# Mutations in an antibody Fv against a Pseudomonas DUF7661 protein

The target is a DUF7661 domain-containing protein from Pseudomonas.

Target sequence: MMIYDVFGKLLGVRKAGEHWQVFRVDTGEGKHSRMHEVVIPDFVTEGEIAAWLDDIYHESARGPHREVKRLQ

Starting Fv, numbered sequentially along each chain: VH: EVQLVESGGGLVKPGGSLRLSCAASGFTFSKHLMHWVRQTPEKRLEWVATIWSSAKGTYFPDSVKGRFTISRDNAKNSLYLQMNSLRAEDTAVYYCARDARGPNGIYTRAMDVWGQGTTVTVSS VL: DIVMTQTPLSLSVTPGQPASISCKSSQRLRVSNGRYYLNWYLQKPGQSPQLLIYYASNRASGVPDRFSGSGSGTDFTLKISRVEAEDVGVYYCMQGQGRSLTFGGGTKVEIK

The two are predicted to dock like this:
Amino acid sequence: MMIYDVFGKLLGVRKAGEHWQVFRVDTGEGKHSRMHEVVIPDFVTEGEIAAWLDDIYHESARGPHREVKRLQ
Amino acid sequence: EVQLVESGGGLVKPGGSLRLSCAASGFTFSKHLMHWVRQTPEKRLEWVATIWSSAKGTYFPDSVKGRFTISRDNAKNSLYLQMNSLRAEDTAVYYCARDARGPNGIYTRAMDVWGQGTTVTVSS
Amino acid sequence: DIVMTQTPLSLSVTPGQPASISCKSSQRLRVSNGRYYLNWYLQKPGQSPQLLIYYASNRASGVPDRFSGSGSGTDFTLKISRVEAEDVGVYYCMQGQGRSLTFGGGTKVEIK
Repeated sequence: MMIYDVFGKLLGVRKAGEHWQVFRVDTGEGKHSRMHEVVIPDFVTEGEIAAWLDDIYHESARGPHREVKRLQ
Repeated sequence: EVQLVESGGGLVKPGGSLRLSCAASGFTFSKHLMHWVRQTPEKRLEWVATIWSSAKGTYFPDSVKGRFTISRDNAKNSLYLQMNSLRAEDTAVYYCARDARGPNGIYTRAMDVWGQGTTVTVSS
Repeated sequence: DIVMTQTPLSLSVTPGQPASISCKSSQRLRVSNGRYYLNWYLQKPGQSPQLLIYYASNRASGVPDRFSGSGSGTDFTLKISRVEAEDVGVYYCMQGQGRSLTFGGGTKVEIK
């Protein structure tokens, strides 16, 4: 599962068949909970995911000068 | 109150270039993906370009890829289409259209607001 | 490259009678977040297209309830329960699941 730092929050992303699944990542327990409300369209490639999450969240972020980063 | 207004259409010879503009008003332009869609003389609708709300991503069909560029200026509420190496088959009415994407990233891929269109004619 | 095929190409309807328009995709559309990214648009004479239906079955704001959309997989339908004079125009379906957005060829609806 890929892990992204989204303006200080950890999101996990994995591919399930042809679709992306998004998870909230608990930093203390390594547990993941499904985030059904967050949608990454099927046409977004793995290499585009960080930029897509940035596009979704950047106007809601605490730090507008930082980018979304892939951690793993 | 929500409006999109295209401009910049005209007559151009094959191989020429043209820049279309779209002025947006009545909504928060920087929160929406935007599209260009064209309508041929045969009345077919063809998607031409998409740009992300931050402009960090763009998409094109193969028919225009490498010839057309899409850009936006969120400070000016403006969307642009630069068309190069124009061909007769690019003759169409060009619409800008707003994607109904909400602030939480839920997207519908629905074009809920369309401009009135600007006509591009590519002819000798 | 998902091709969207609409039938019929044209439809002449007596006022007050139902109309049905078919849209078929060249490949199975996938359900994302419980929804098909299949939209319907109406272009009235002399106007720009306007959104009627999104997610295959959801009416856009201000669209009368005589319009309904349905379907799954490759087969989608727009129905007008009682056609009115203001419903005249060309109806287009569009798929939005892929990188490329593709429209059907259109169905012209006229009153006879």

All structures and effects on binding here are computed predictions, plausible perhaps, but not measured.

## Step 1: Leucine in place of VH Tyr107

Does leucine in place of VH Tyr107 reduce predicted affinity? No, it leaves it about as is, and the starting design remains the reference, the best design so far.

The tyrosine lies against target Val39, Pro41 and Phe43. Leucine meets target Trp52 instead, while VL Arg30 gains a salt bridge to target Glu18. The gains and losses may roughly cancel.

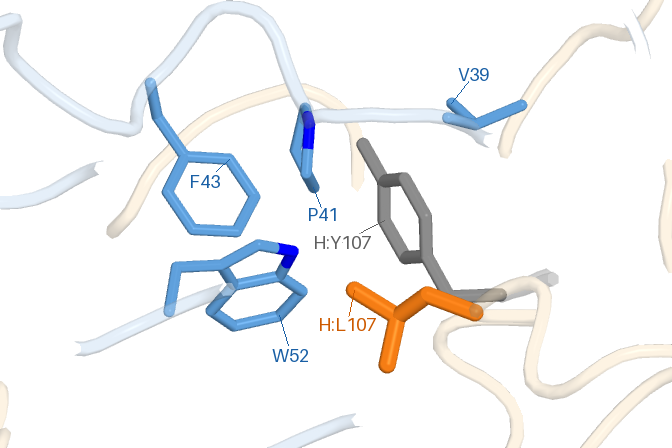
VH Tyr107 (old, gray) and leucine (new, orange), with target Val39, Pro41, Phe43 and Trp52 (blue). In every panel, a dashed line is a polar contact in that particular model; the description keeps to bonds found in a majority of the models.

## Step 2: Asparagine in place of VL Arg99

Is the VL Asn99 variant predicted to bind better than the reference, worse, or the same? Worse.

Arginine rests against target Phe43 and forms a salt bridge with target Glu48. Asparagine, shorter and neutral, cannot supply that charge pair. This is a likely cause, though the variant has no reliable pose to inspect.

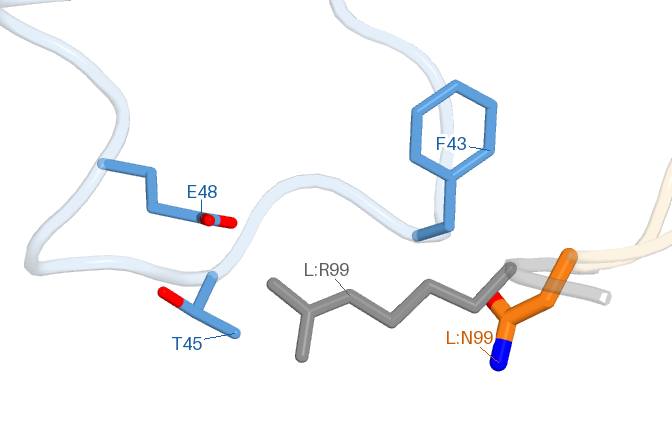
Asparagine replacing VL Arg99, with target Phe43, Thr45 and Glu48.

## Step 3: Glycine in place of VH Trp52

Would glycine in place of VH Trp52 make modelled binding worse or better? Better, and this variant becomes the reference.

The CDR-H2 tryptophan covers Ala51, Trp52 and Asp55 on a target helix, whereas glycine only grazes Asp55. However, VH Ala55 gains a backbone hydrogen bond to target Asp55, and VH Lys56 settles against target Ala51 and Asp54. Removing the bulky ring probably lets the loop fit the helix better, although VH Ser53 loses its hydrogen bond to target Asp55 and VH Tyr107 leaves target Pro41.

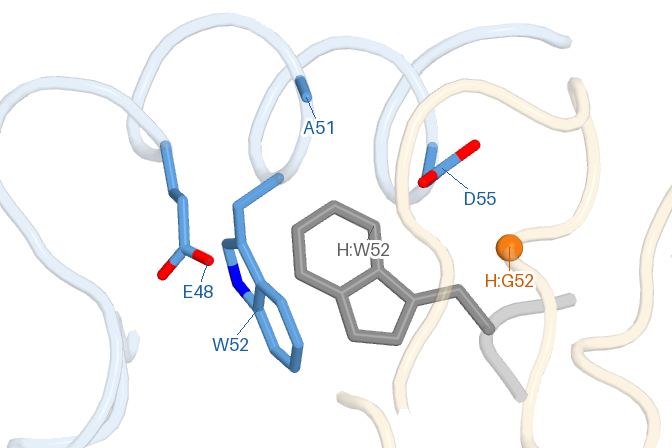
Glycine replacing VH Trp52, with target Glu48, Ala51, Trp52 and Asp55.

## Step 4: Tyrosine in place of VH Arg109

Is the effect of VH Tyr109 on predicted affinity positive, negative or null? Positive, and the mutation is carried forward.

Arginine at this CDR-H3 position contacts target Phe43. Tyrosine keeps that contact, adds target Pro41 and hydrogen-bonds to target Trp52, suggesting that an aromatic side chain suits this ring-rich patch. The pose shifts too: VL Arg99 leaves target Phe43, framework VH Trp47 reaches it, and VH Tyr59 extends to target Val44 and Glu48.

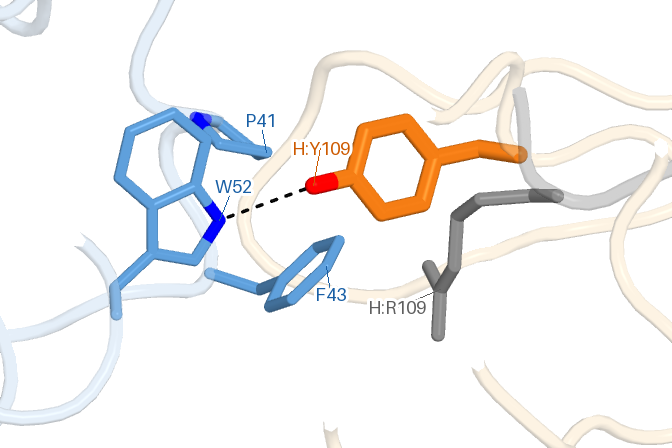
Tyrosine replacing VH Arg109, with target Pro41, Phe43 and Trp52.

## Step 5: Tyrosine in place of VH Lys31, lysine in place of VH Tyr107 and VL Asn33

What do VH Tyr31, VH Lys107 and VL Lys33 together do to predicted target engagement? They weaken it greatly.

In the reference, VH Lys31 only brushes target Glu59, VH Tyr107 leans on target Ile56, and VL Asn33 contacts target His36, Glu37 and Val39. Lysines may suit the nonpolar contacts poorly, but the variant cannot be placed confidently, and no single mutation can be blamed.

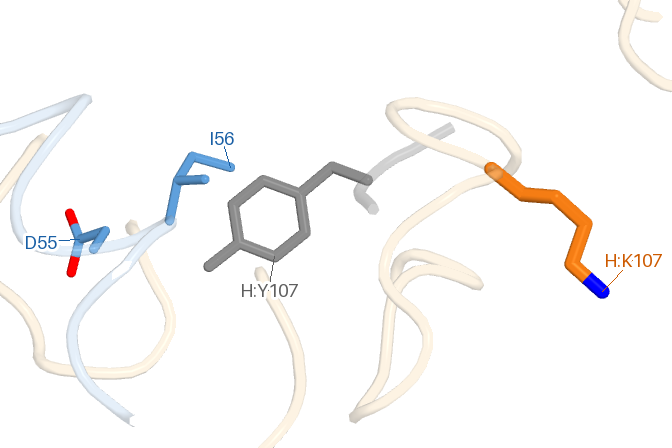
Lysine replacing VH Tyr107, overlaid on the reference pose, with target Asp55 and Ile56.

## Step 6: Alanine in place of VH Ser53, tryptophan in place of VH Tyr59, threonine in place of VL Asn33

Do VH Ala53, VH Trp59 and VL Thr33 reduce predicted affinity? Yes, sharply.

VH Ser53 scarcely reaches target Asp55, but VH Tyr59 fits against target Phe43, Val44, Glu48 and Trp52, and VL Asn33 pairs its backbone with that of target His36. A larger ring might crowd the former site, and branched threonine might disturb the pairing. The variant's pose is uncertain, and the effects cannot be separated.

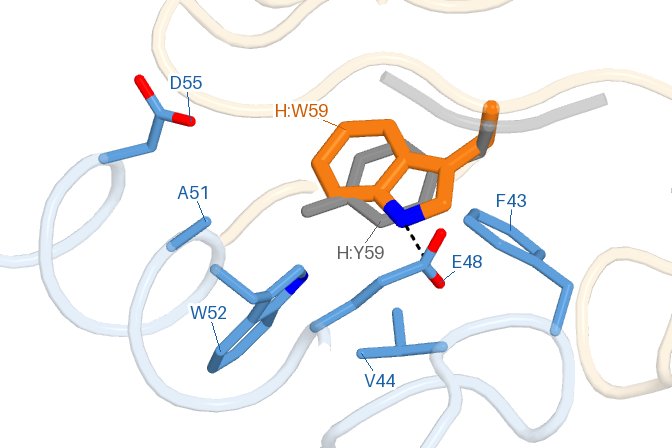
Tryptophan replacing VH Tyr59, with target residues including Phe43, Val44, Glu48 and Trp52.

## Step 7: Tryptophan in place of VH Gly52

With tryptophan back at VH position 52, is computed binding better, worse or the same? Far worse.

Glycine hardly contacts target Asp55, so its value probably lies in the room it leaves. No dependable pose emerges with tryptophan, whose ring may keep the neighboring backbone away from the target helix.

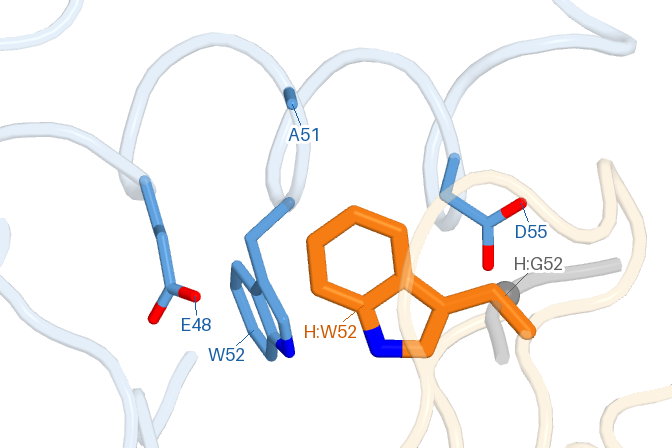
Tryptophan replacing VH Gly52, with target Glu48, Ala51, Trp52 and Asp55.

## Step 8: Glutamate in place of VH Thr58

Would glutamate in place of VH Thr58 make predicted binding worse or better? Worse.

Both residues only skim target Glu48, but glutamate brings a like charge near it, so repulsion is plausible. Elsewhere, VL Val31 and Asn33 lose contact with target Val39, and new contacts from VL Arg30 and Ser32 apparently do not compensate.

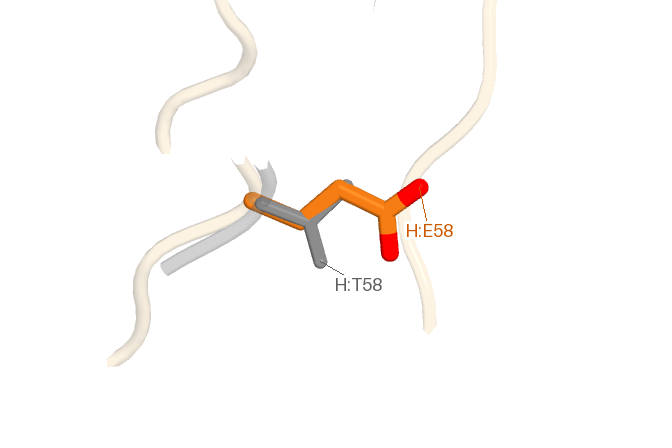
Glutamate replacing VH Thr58, with no target residue close enough to draw.

## Step 9: Asparagine in place of VH Lys31, methionine in place of VL Val31, valine in place of VL Gln97

Is the joint effect of these mutations on computed affinity positive, negative or null? Positive, and all three enter the reference.

VL Met31 keeps valine's contact with target Val39 and also reaches target His19, while VL Tyr37 joins it on target Val39. VH Asn31, like the lysine, only brushes target Glu59, and VL Val97 retains the backbone hydrogen bond with target Asp42. Fuller CDR-L1 packing could explain the gain, but no mutation is tested alone.

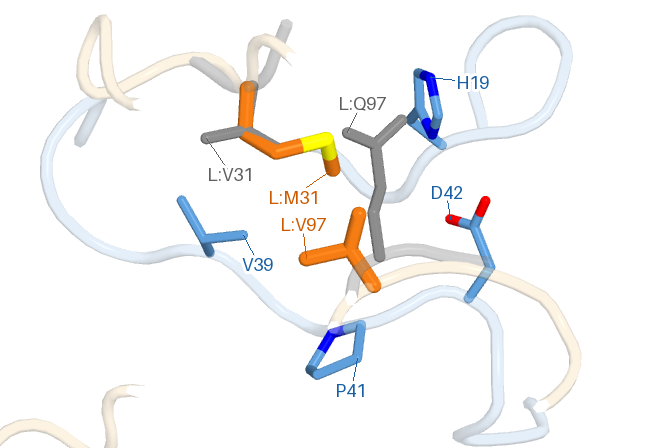
Valine replacing VL Gln97 and methionine replacing VL Val31, with target His19, Val39, Pro41 and Asp42.

## Step 10: Histidine in place of VH Ser54

What is the predicted consequence of VH His54 for target engagement? Stronger engagement, so the reference now carries it.

Both residues hydrogen-bond to target Asp55 through their backbone. Histidine also lays its ring against target His58, which probably helps by adding packing without disturbing the loop.

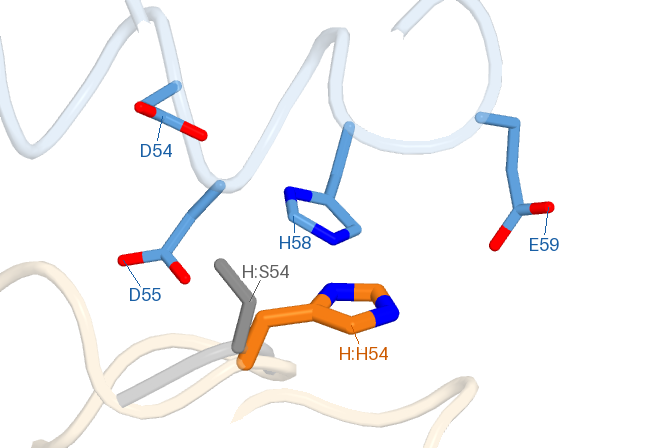
Histidine replacing VH Ser54, with target Asp54, Asp55, His58 and Glu59.

## Step 11: Arginine in place of VH Tyr109

Does arginine in place of VH Tyr109 reduce expected affinity? Yes, it does.

Arginine holds on to target Phe43 but gives up target Pro41 and the hydrogen bond to target Trp52. The pose shifts, undoing the contacts that VH Trp47 and Tyr59 gain in step 4. New polar contacts, including a salt bridge from VH Lys56 to target Glu67, seem a poor exchange for that packing.

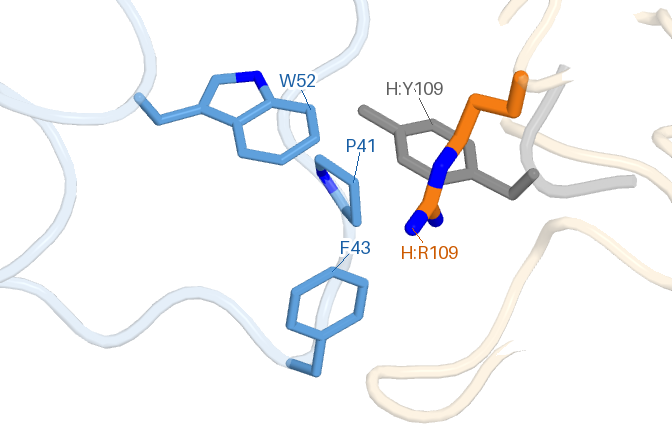
Arginine replacing VH Tyr109, with target Pro41, Phe43 and Trp52.

## Step 12: Glutamate in place of VH Lys56

Is the VH Glu56 variant expected to bind better than the reference, worse, or the same? Far worse.

Lysine lies along target Ala51, Asp54 and Asp55, with its backbone hydrogen-bonded to Asp55. Glutamate reverses the charge beside these aspartates and probably repels them, though there is no trustworthy pose to confirm it.

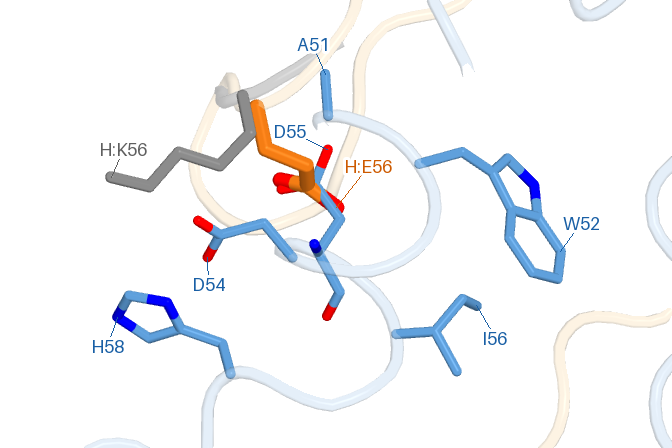
Glutamate replacing VH Lys56, overlaid on the reference pose, with target residues including Ala51, Asp54 and Asp55.

## Step 13: Histidine in place of VH Lys56

Would histidine in place of VH Lys56 make modelled binding worse or better? Worse.

Histidine keeps the packing against target Ala51, Asp54 and Asp55 and the backbone hydrogen bond, so contacts alone do not explain the drop. Being mostly neutral, it may lack lysine's attraction to this acidic surface.

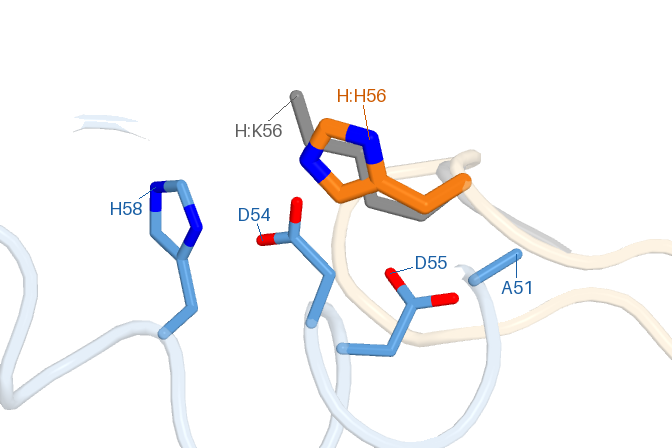
Histidine replacing VH Lys56, with target Ala51, Asp54, Asp55 and His58.

## Step 14: Glutamine in place of VL Ser32

Is the effect of VL Gln32 on predicted affinity positive, negative or null? Negative.

The CDR-L1 serine sits against target His36 and hydrogen-bonds to its backbone. Glutamine bonds instead to the backbones of target Trp20 and Val38, and touches target Arg34 and His36. The added contacts do not explain a loss; perhaps immobilizing a longer side chain costs more than they return.

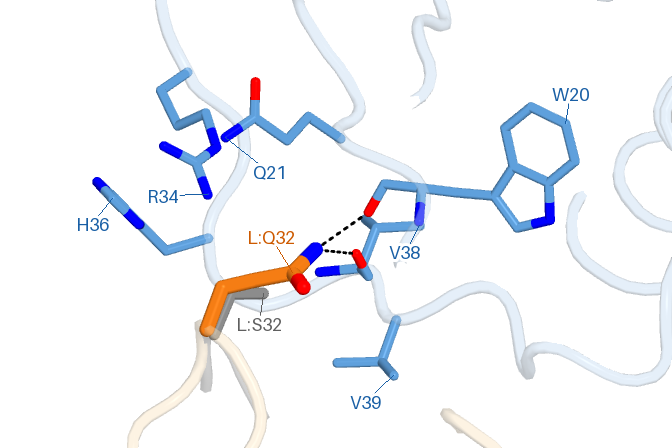
Glutamine replacing VL Ser32, with target residues including Trp20, Arg34, His36 and Val38.

## Step 15: Threonine in place of VH His54

How is VH Thr54 expected to affect target engagement? It probably weakens it.

Threonine preserves histidine's contacts with target Asp55 and His58 and adds a side-chain hydrogen bond to Asp55. Yet VH Ala55 and Lys56 lose their backbone bonds to that aspartate, and VH Lys56 trades packing against target Ala51 for a salt bridge with target Asp54. The loop's backbone grip appears to matter more than the additions.

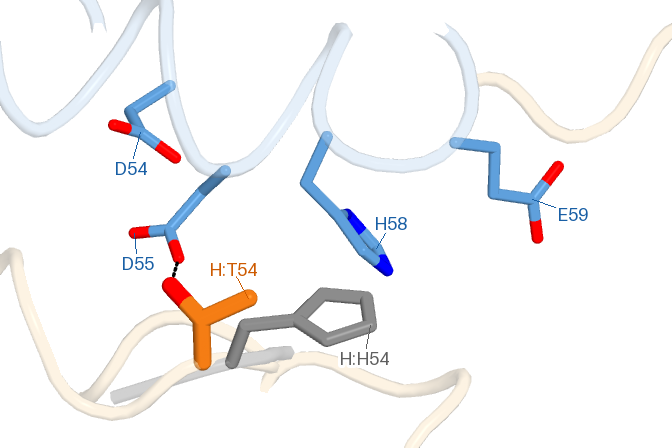
Threonine replacing VH His54, with target Asp54, Asp55, His58 and Glu59.

## Step 16: Phenylalanine in place of VH Tyr109

Does phenylalanine in place of VH Tyr109 reduce computed affinity? No, it stays about the same, and the reference keeps tyrosine.

The ring still covers target Pro41 and Phe43, and packing against target Trp52 replaces the hydrogen bond. VH Leu33 also reaches that tryptophan, while VL Tyr37 leaves target Val39. Set beside the arginine result, this suggests that the ring matters and the hydroxyl is dispensable.

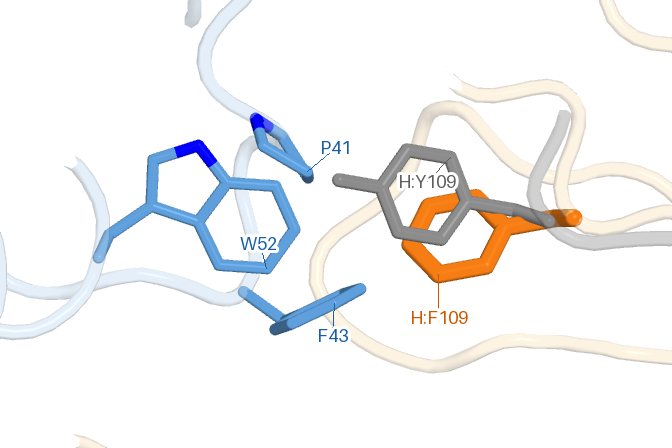
Phenylalanine replacing VH Tyr109, with target Pro41, Phe43 and Trp52.

## Step 17: Aspartate in place of VH Lys56

Is predicted binding with VH Asp56 better, worse or the same? Far worse.

Aspartate lacks the long chain that lysine lays across target Ala51, Asp54 and Asp55, and it brings a negative charge. The variant finds no convincing pose, but the parallel with glutamate points to repulsion.

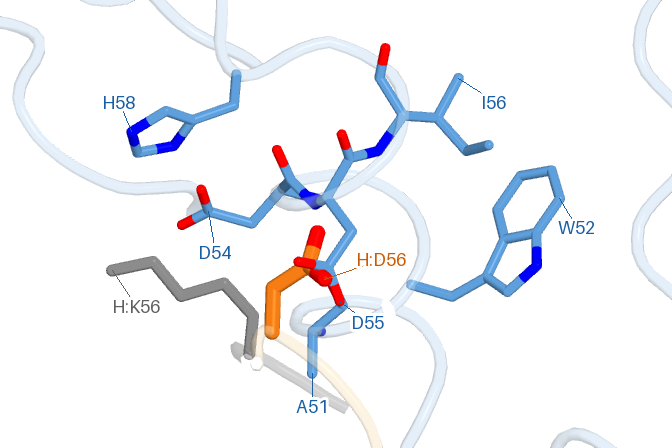
Aspartate replacing VH Lys56, overlaid on the reference pose, with target residues including Ala51, Asp54 and Asp55.

## Step 18: Alanine in place of VH Lys56

Would alanine in place of VH Lys56 make predicted binding worse or better? Worse.

Alanine still touches target Ala51 and Asp54 and keeps the backbone bond to target Asp55, but no longer packs against it. A new salt bridge from VH Arg101 to target Glu59 does not make up the difference. Charge plausibly explains the whole series here: neutral replacements do worse than lysine, and acidic ones far worse.

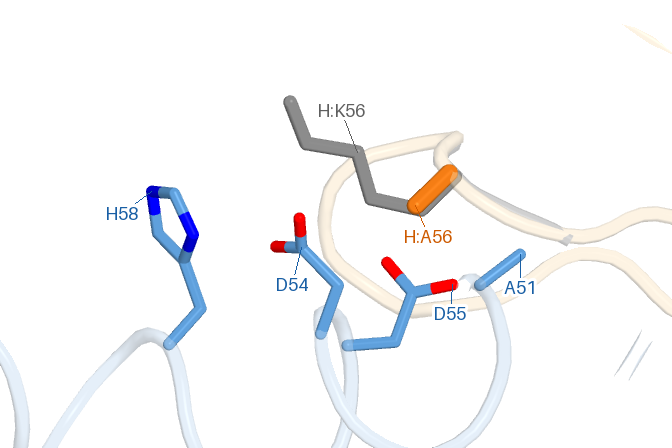
Alanine replacing VH Lys56, with target Ala51, Asp54, Asp55 and His58.

## The resulting design and what the target favors

The best design overall is the reference from step 10, predicted to bind far better than the start. It carries VH Asn31, Gly52, His54 and Tyr109, with VL Met31 and Val97.

Final Fv: VH: EVQLVESGGGLVKPGGSLRLSCAASGFTFSNHLMHWVRQTPEKRLEWVATIGSHAKGTYFPDSVKGRFTISRDNAKNSLYLQMNSLRAEDTAVYYCARDARGPNGIYTYAMDVWGQGTTVTVSS VL: DIVMTQTPLSLSVTPGQPASISCKSSQRLRMSNGRYYLNWYLQKPGQSPQLLIYYASNRASGVPDRFSGSGSGTDFTLKISRVEAEDVGVYYCMQGVGRSLTFGGGTKVEIK

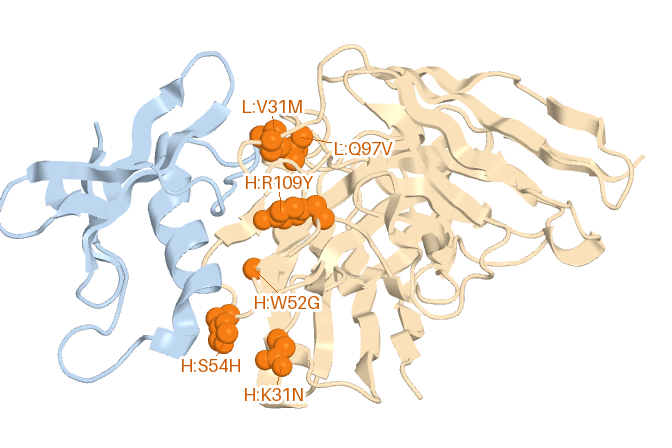
The final complex, with the target pale blue, the binder pale orange and side chains that differ from the start as orange spheres.

At the target's acidic helix, the predictions favor a CDR-H2 loop whose backbone, from VH His54 through Gly57, hydrogen-bonds to target Asp55. They prefer glycine to tryptophan at VH position 52, histidine at VH 54 against target His58, and positively charged lysine at VH 56.

Around target Pro41, Phe43 and Trp52, they favor tyrosine or phenylalanine at VH 109, supported by VH Trp47, VH Tyr59 and VL Leu101. The backbones of VL Val97 and Gly98 pair with target Asp42 and Phe43. VL Arg99 is preferred to asparagine, though this is tested only in the starting design.

Near target His36 and Val39, they favor a small hydrogen-bonding serine at VL 32. VL Met31 and Asn33 also carry contacts there, but those positions change only in combination with others.

The predictions argue against bulk at VH 52, acidic residues at VH 56 or 58, arginine at VH 109, and extra side-chain contacts that cost the loop its backbone hydrogen bonds to target Asp55.